Student: What are we starting from?

Tutor: The target is 7,8-dihydroneopterin aldolase from Balneolales, and the binder is a nanobody. Every structure and outcome here is a computed prediction, untested by experiment.

Student: I have this target sequence: MECITIKNLRFHAGHGYFPAEREKGNDFEVDITIWLELEAAATGDDLAATIDYGEAAEIAGDIMNGEPVKLVETLLYRIGESLTRAYPKAENIEVAVRKLNPPMEPSCEFTEVRSRWPRL

And this starting nanobody: QVQLQESGGGLVQAGGSLRLSCAASGRTYLLGSMGWFRKAPGKEREFVAAIDWFDGSTYYADSVKGRFAFSRDNAKNTVYLQMNSLKPEDTAVYYCVAARAGRSPSDFSSKYSYWGQGTQVTVSS

How does it sit?

Tutor: Against a largely helical, acidic surface. Numbering each chain sequentially, without an antibody scheme, CDR1's R27 forms salt bridges with target E55 and E58, while Y29 hydrogen-bonds to E55 and lies against target I59, R85 and A86. CDR2's F54 rests on target R78. In CDR3, R100 pairs with target E58 and D62, and G102 and S104 hydrogen-bond to target loop residue E67.

Student: The first round makes the binder substitutions L30M/S104Q. L30 grazes target I59 and D62, and S104 has that E67 bond. What happens?

Tutor: The predicted effect is strongly negative, so the start remains our reference, the best design so far. No reliable pose emerges, leaving no contacts to explain why.

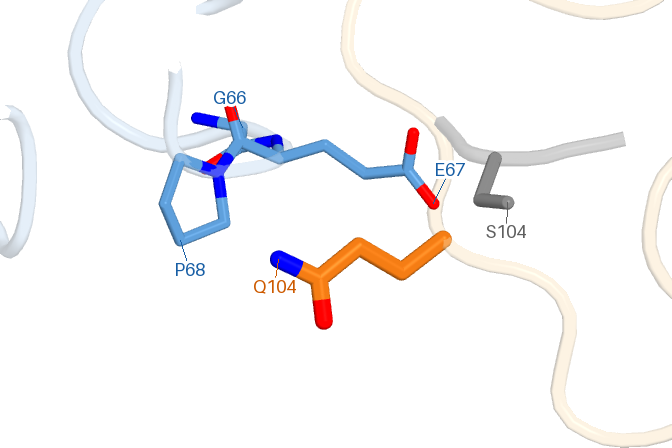
Binder S104Q near target G66, E67 and P68, with the old side chain gray, the new one orange and target residues blue. Only one of the repeated predictions is pictured each time, with dashes for its possible hydrogen bonds; the text follows the consensus of the predictions, so the two can differ.

Student: What about A101L/R103S? A101 only brushes target D62 and I63, and R103 has no lasting contact.

Tutor: This comes out ahead in the prediction and becomes the reference. L101 nestles against target I59, D62, I63 and S82, S103 skims E67, and binder K111 gains a salt bridge with E67. Leucine probably covers hydrophobic surface beyond alanine's reach, though either substitution could contribute.

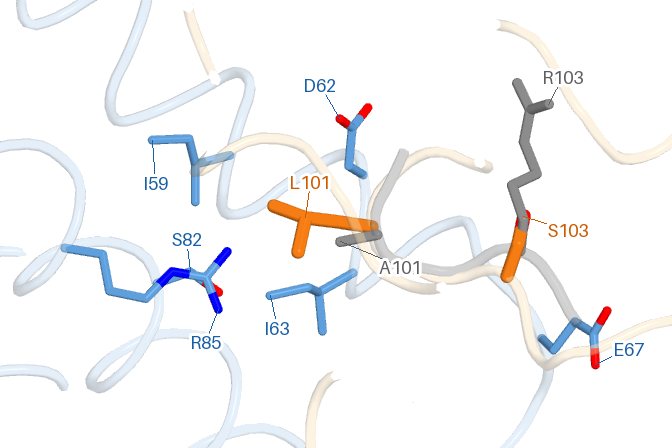
Binder A101L/R103S with target I59, D62, I63, E67, S82 and R85.

Student: Next is L30F/F108D. L30 still grazes target I59 and D62, while F108 makes no steady contact.

Tutor: The pair is predicted to strengthen binding, and both are carried forward. F30 lies across target E55, E58, I59 and D62. D108 has no stable partner on the target, and binder K111 loses its bridge. A broad ring plausibly covers the helix better, but its effect isn't isolated.

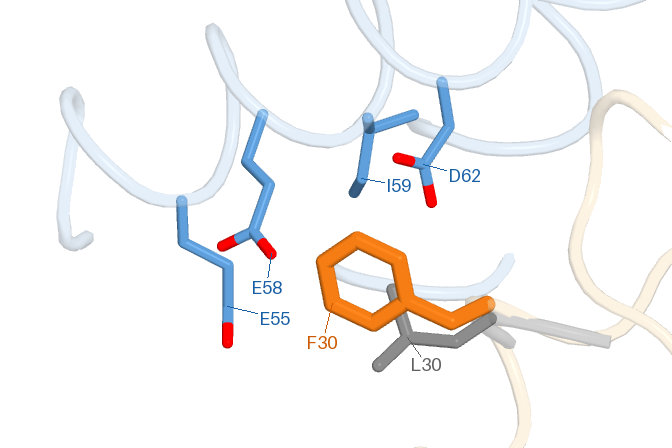
Binder L30F with target E55, E58, I59 and D62.

Student: And D55G/L101A? The binder's D55 has no regular contact, whereas L101 sits against target I59, D62, I63 and S82.

Tutor: It underperforms in silico, so the reference stands. A101 keeps only I63, although binder F54 picks up target E81. That supports the inference that leucine's bulk is useful, with the caveat that glycine could also loosen CDR2.

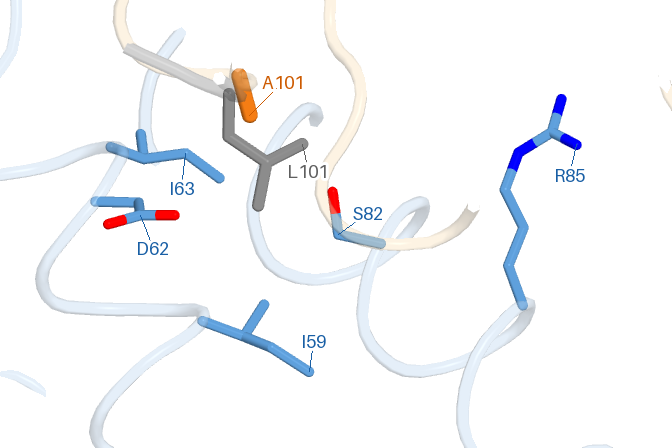
Binder L101A with target I59, D62, I63, S82 and R85.

Student: How does Y29W/R100Y do? Y29 has its original contacts plus a backbone hydrogen bond to target R85, and R100 now bridges to target D62.

Tutor: It comes out far behind in the prediction and is dropped. The nanobody cannot be placed with confidence. Tryptophan may crowd the site, and tyrosine gives up a positive charge facing acidic residues.

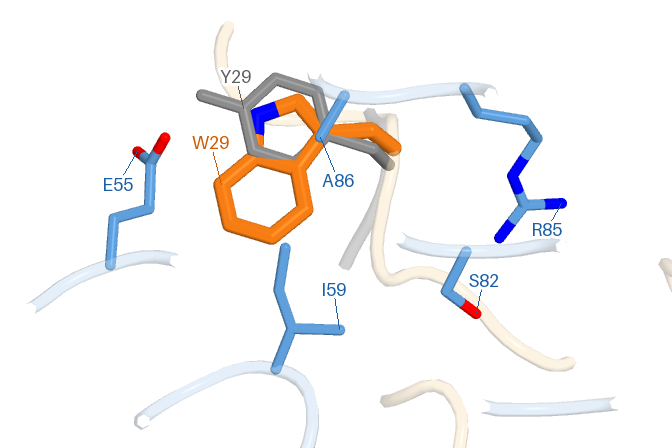
Binder Y29W, laid onto the reference pose, with target E55, I59, S82, R85 and A86.

Student: Then Y29V/F30I? Y29 hydrogen-bonds to target E55 and meets I59, R85 and A86, while F30 spans target E55, E58, I59 and D62.

Tutor: Here the predicted effect is negative, and neither is kept. V29 still meets E55 and A86 and keeps the backbone bond to R85, but loses I59 and the E55 hydrogen bond. I30 just brushes D62. These smaller, branched side chains seem to lack the rings' reach.

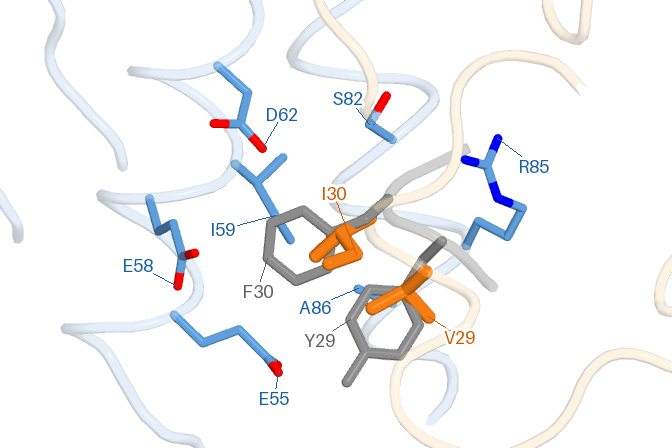
Binder Y29V/F30I with target E55, E58, I59, D62, S82, R85 and A86.

Student: What of F30K/S103H? F30 covers that same stretch of helix, and S103 lightly touches target E67.

Tutor: They are predicted to weaken binding, leaving the reference unchanged. K30 forms a salt bridge with target E58, H103 only skims E67, and binder F54 gains target E81. A complementary charge apparently doesn't replace the ring's broad packing.

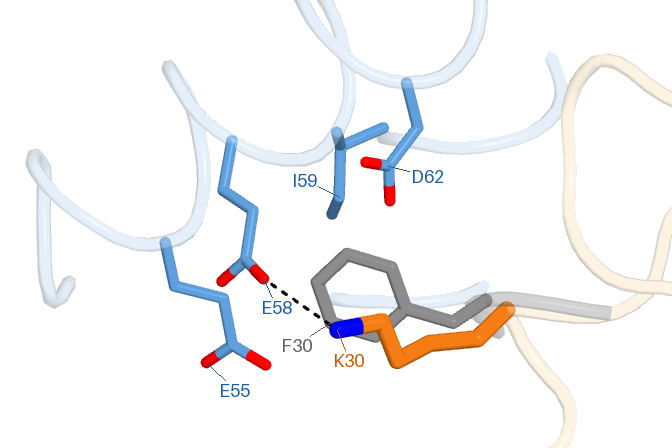
Binder F30K with target E55, E58, I59 and D62.

Student: Now Y29F/G102N. Y29 hydrogen-bonds to target E55 and R85, and G102 bonds backbone to backbone with target E67.

Tutor: That variant comes out behind in the prediction and is set aside. N102 preserves the backbone link. F29 still lies against E55, I59 and A86, but without its hydrogen bonds or R85 contact. Binder F30 loses target E55, while F54 gains E81. The tyrosine hydroxyl probably matters, though replacing glycine may have its own cost.

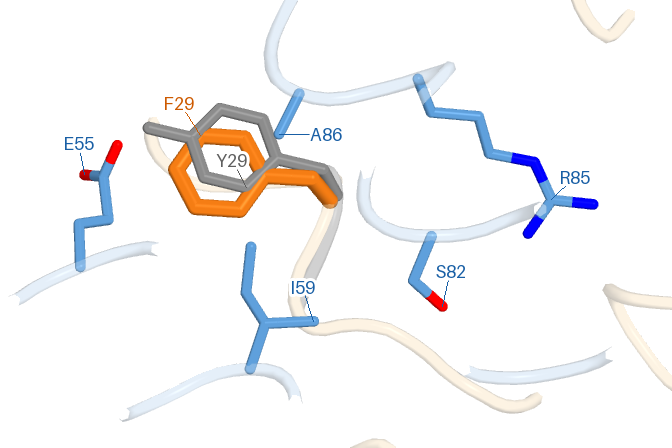
Binder Y29F with target E55, I59, S82, R85 and A86.

Student: And W53P/R100D, where W53 rests on target R85 and R100 pairs with target D62?

Tutor: It underperforms badly in silico, with no dependable pose, so the reference holds. Aspartate would likely be repelled by D62, and proline could distort CDR2.

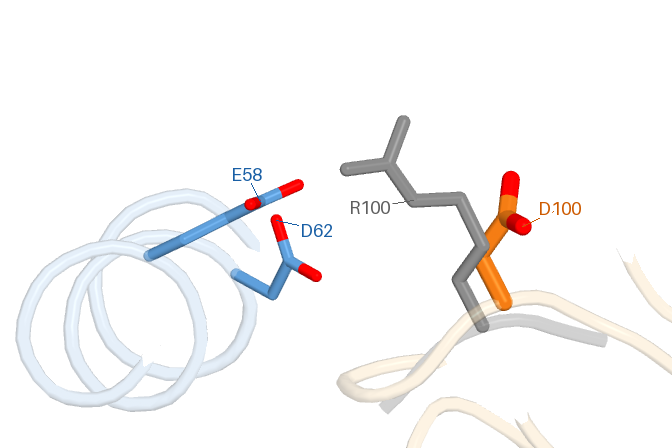
Binder R100D with target E58 and D62.

Student: This round tries L31F/S104I. L31 has a backbone hydrogen bond to target R85, and S104 holds target E67 through backbone and side-chain hydrogen bonds.

Tutor: The predicted effect is large and negative, and both are discarded. F31 has no steady contact, I104 leans on E67 without hydrogen bonding, and binder Y29 stops packing against R85. Losing polar anchors in both loops may explain it.

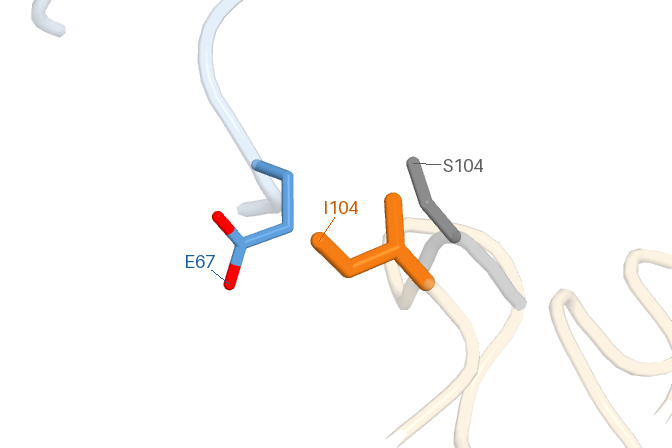
Binder S104I with target E67.

Student: What follows from F54T/R100H? F54 lies on target R78, and R100 has its bridge to target D62.

Tutor: This is predicted to weaken binding greatly, and we keep the reference. No convincing pose appears. Histidine, shorter and mostly neutral, is probably a poor stand-in for arginine, and threonine offers R78 less surface.

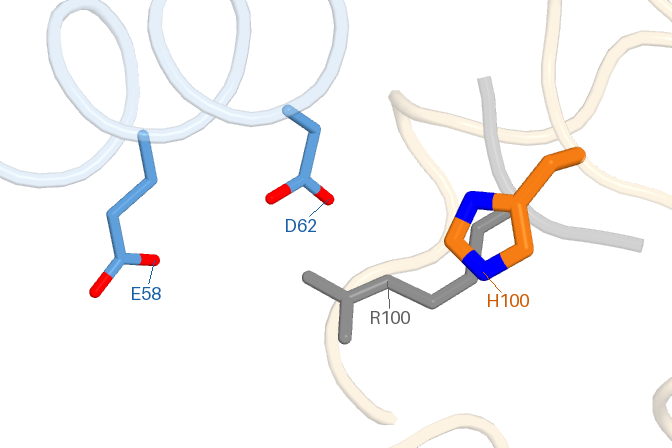
Binder R100H with target E58 and D62.

Student: How about Y29F/S104Y? Y29 hydrogen-bonds to target E55 and R85, and S104 to target E67.

Tutor: In the prediction it falls far behind the reference, which stays. Its placement is uncertain, but it removes the hydroxyl at binder position 29, and tyrosine may be too bulky at 104.

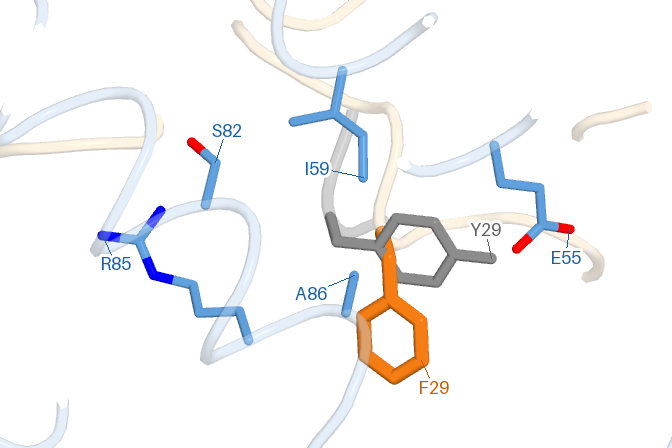
Binder Y29F beside target E55, I59, S82, R85 and A86.

Student: And W53L/S104N? W53 leans on target R85, and S104 has those bonds to target E67.

Tutor: This outperforms the reference in silico and replaces it. L53 scarcely reaches R85. N104 lacks serine's backbone bond but both hydrogen-bonds to and rests against E67, and binder K111 regains its E67 bridge. A compact amide may fit where longer glutamine, nonpolar isoleucine and bulky tyrosine do not, although W53L could share the credit.

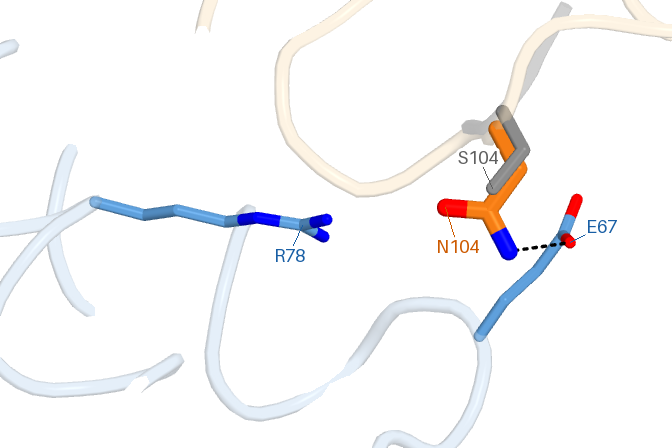
Binder S104N with target E67 and R78.

Student: Next comes Y29W/L101D. Y29 contacts target E55, I59, R85 and A86, and L101 covers target I59, D62, I63 and S82.

Tutor: The pair is predicted to weaken binding sharply and isn't adopted. There is no trustworthy pose. Aspartate would put a negative charge beside isoleucines and D62, and tryptophan may again be oversized.

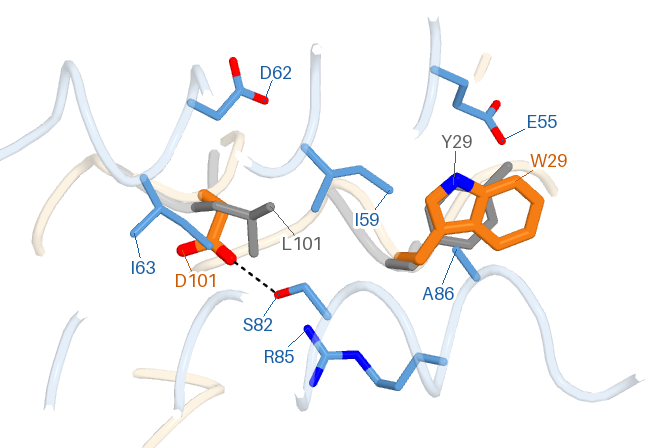
Binder Y29W/L101D with target E55, I59, D62, I63, S82, R85 and A86.

Student: What about F54E/R100Y? F54 now rests on target R78 and E81, and R100 bridges target E58 and D62.

Tutor: It underperforms by a wide margin in silico, without a settled pose, so the reference remains. Losing arginine's charge is a plausible cause, and glutamate might be repelled by E81.

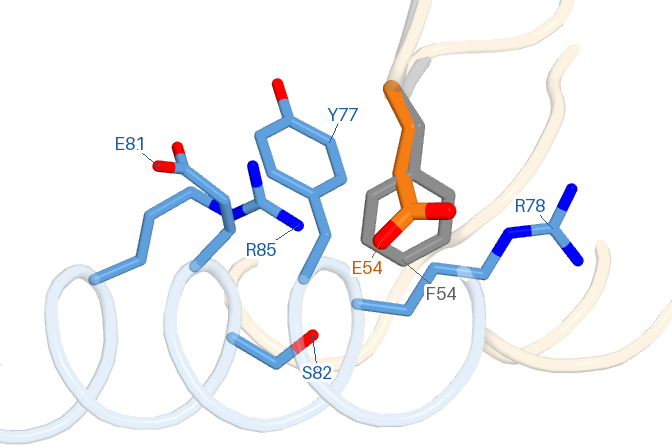
Binder F54E, laid onto the reference pose, with target Y77, R78, E81, S82 and R85.

Student: Which design is best overall?

Tutor: The one carrying L30F/W53L/A101L/R103S/S104N/F108D. It comes out far ahead of the start in the prediction, with moderate confidence in its modelled interface.

Its sequence is: QVQLQESGGGLVQAGGSLRLSCAASGRTYFLGSMGWFRKAPGKEREFVAAIDLFDGSTYYADSVKGRFAFSRDNAKNTVYLQMNSLKPEDTAVYYCVAARLGSNPSDDSSKYSYWGQGTQVTVSS

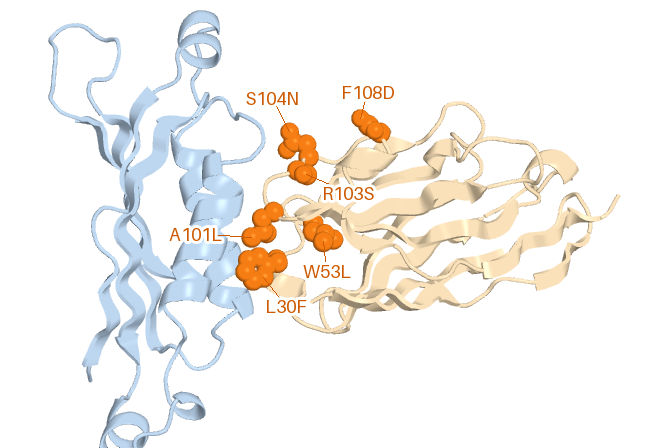
The whole final complex, with the target pale blue, the binder pale orange and side chains that differ from the start as orange spheres.

Student: So what does this target want from a binder?

Tutor: The predictions favor hydrophobic cover around target I59 and I63, bordered by partners for the acidic residues. On the binder, that means tyrosine at 29 for packing and hydrogen bonding, phenylalanine at 30 and leucine at 101, with F54 resting on target R78 and E81. Binder R27 and R100 supply positive charge for target E55, E58 and D62, while binder G102, a compact polar residue at 104, and K111 hold target E67.

They disfavor losing the charge at 100, shrinking or acidifying 101, replacing the rings at 29 and 30, and large or nonpolar side chains at 104. Because substitutions came in pairs, each individual preference remains an inference.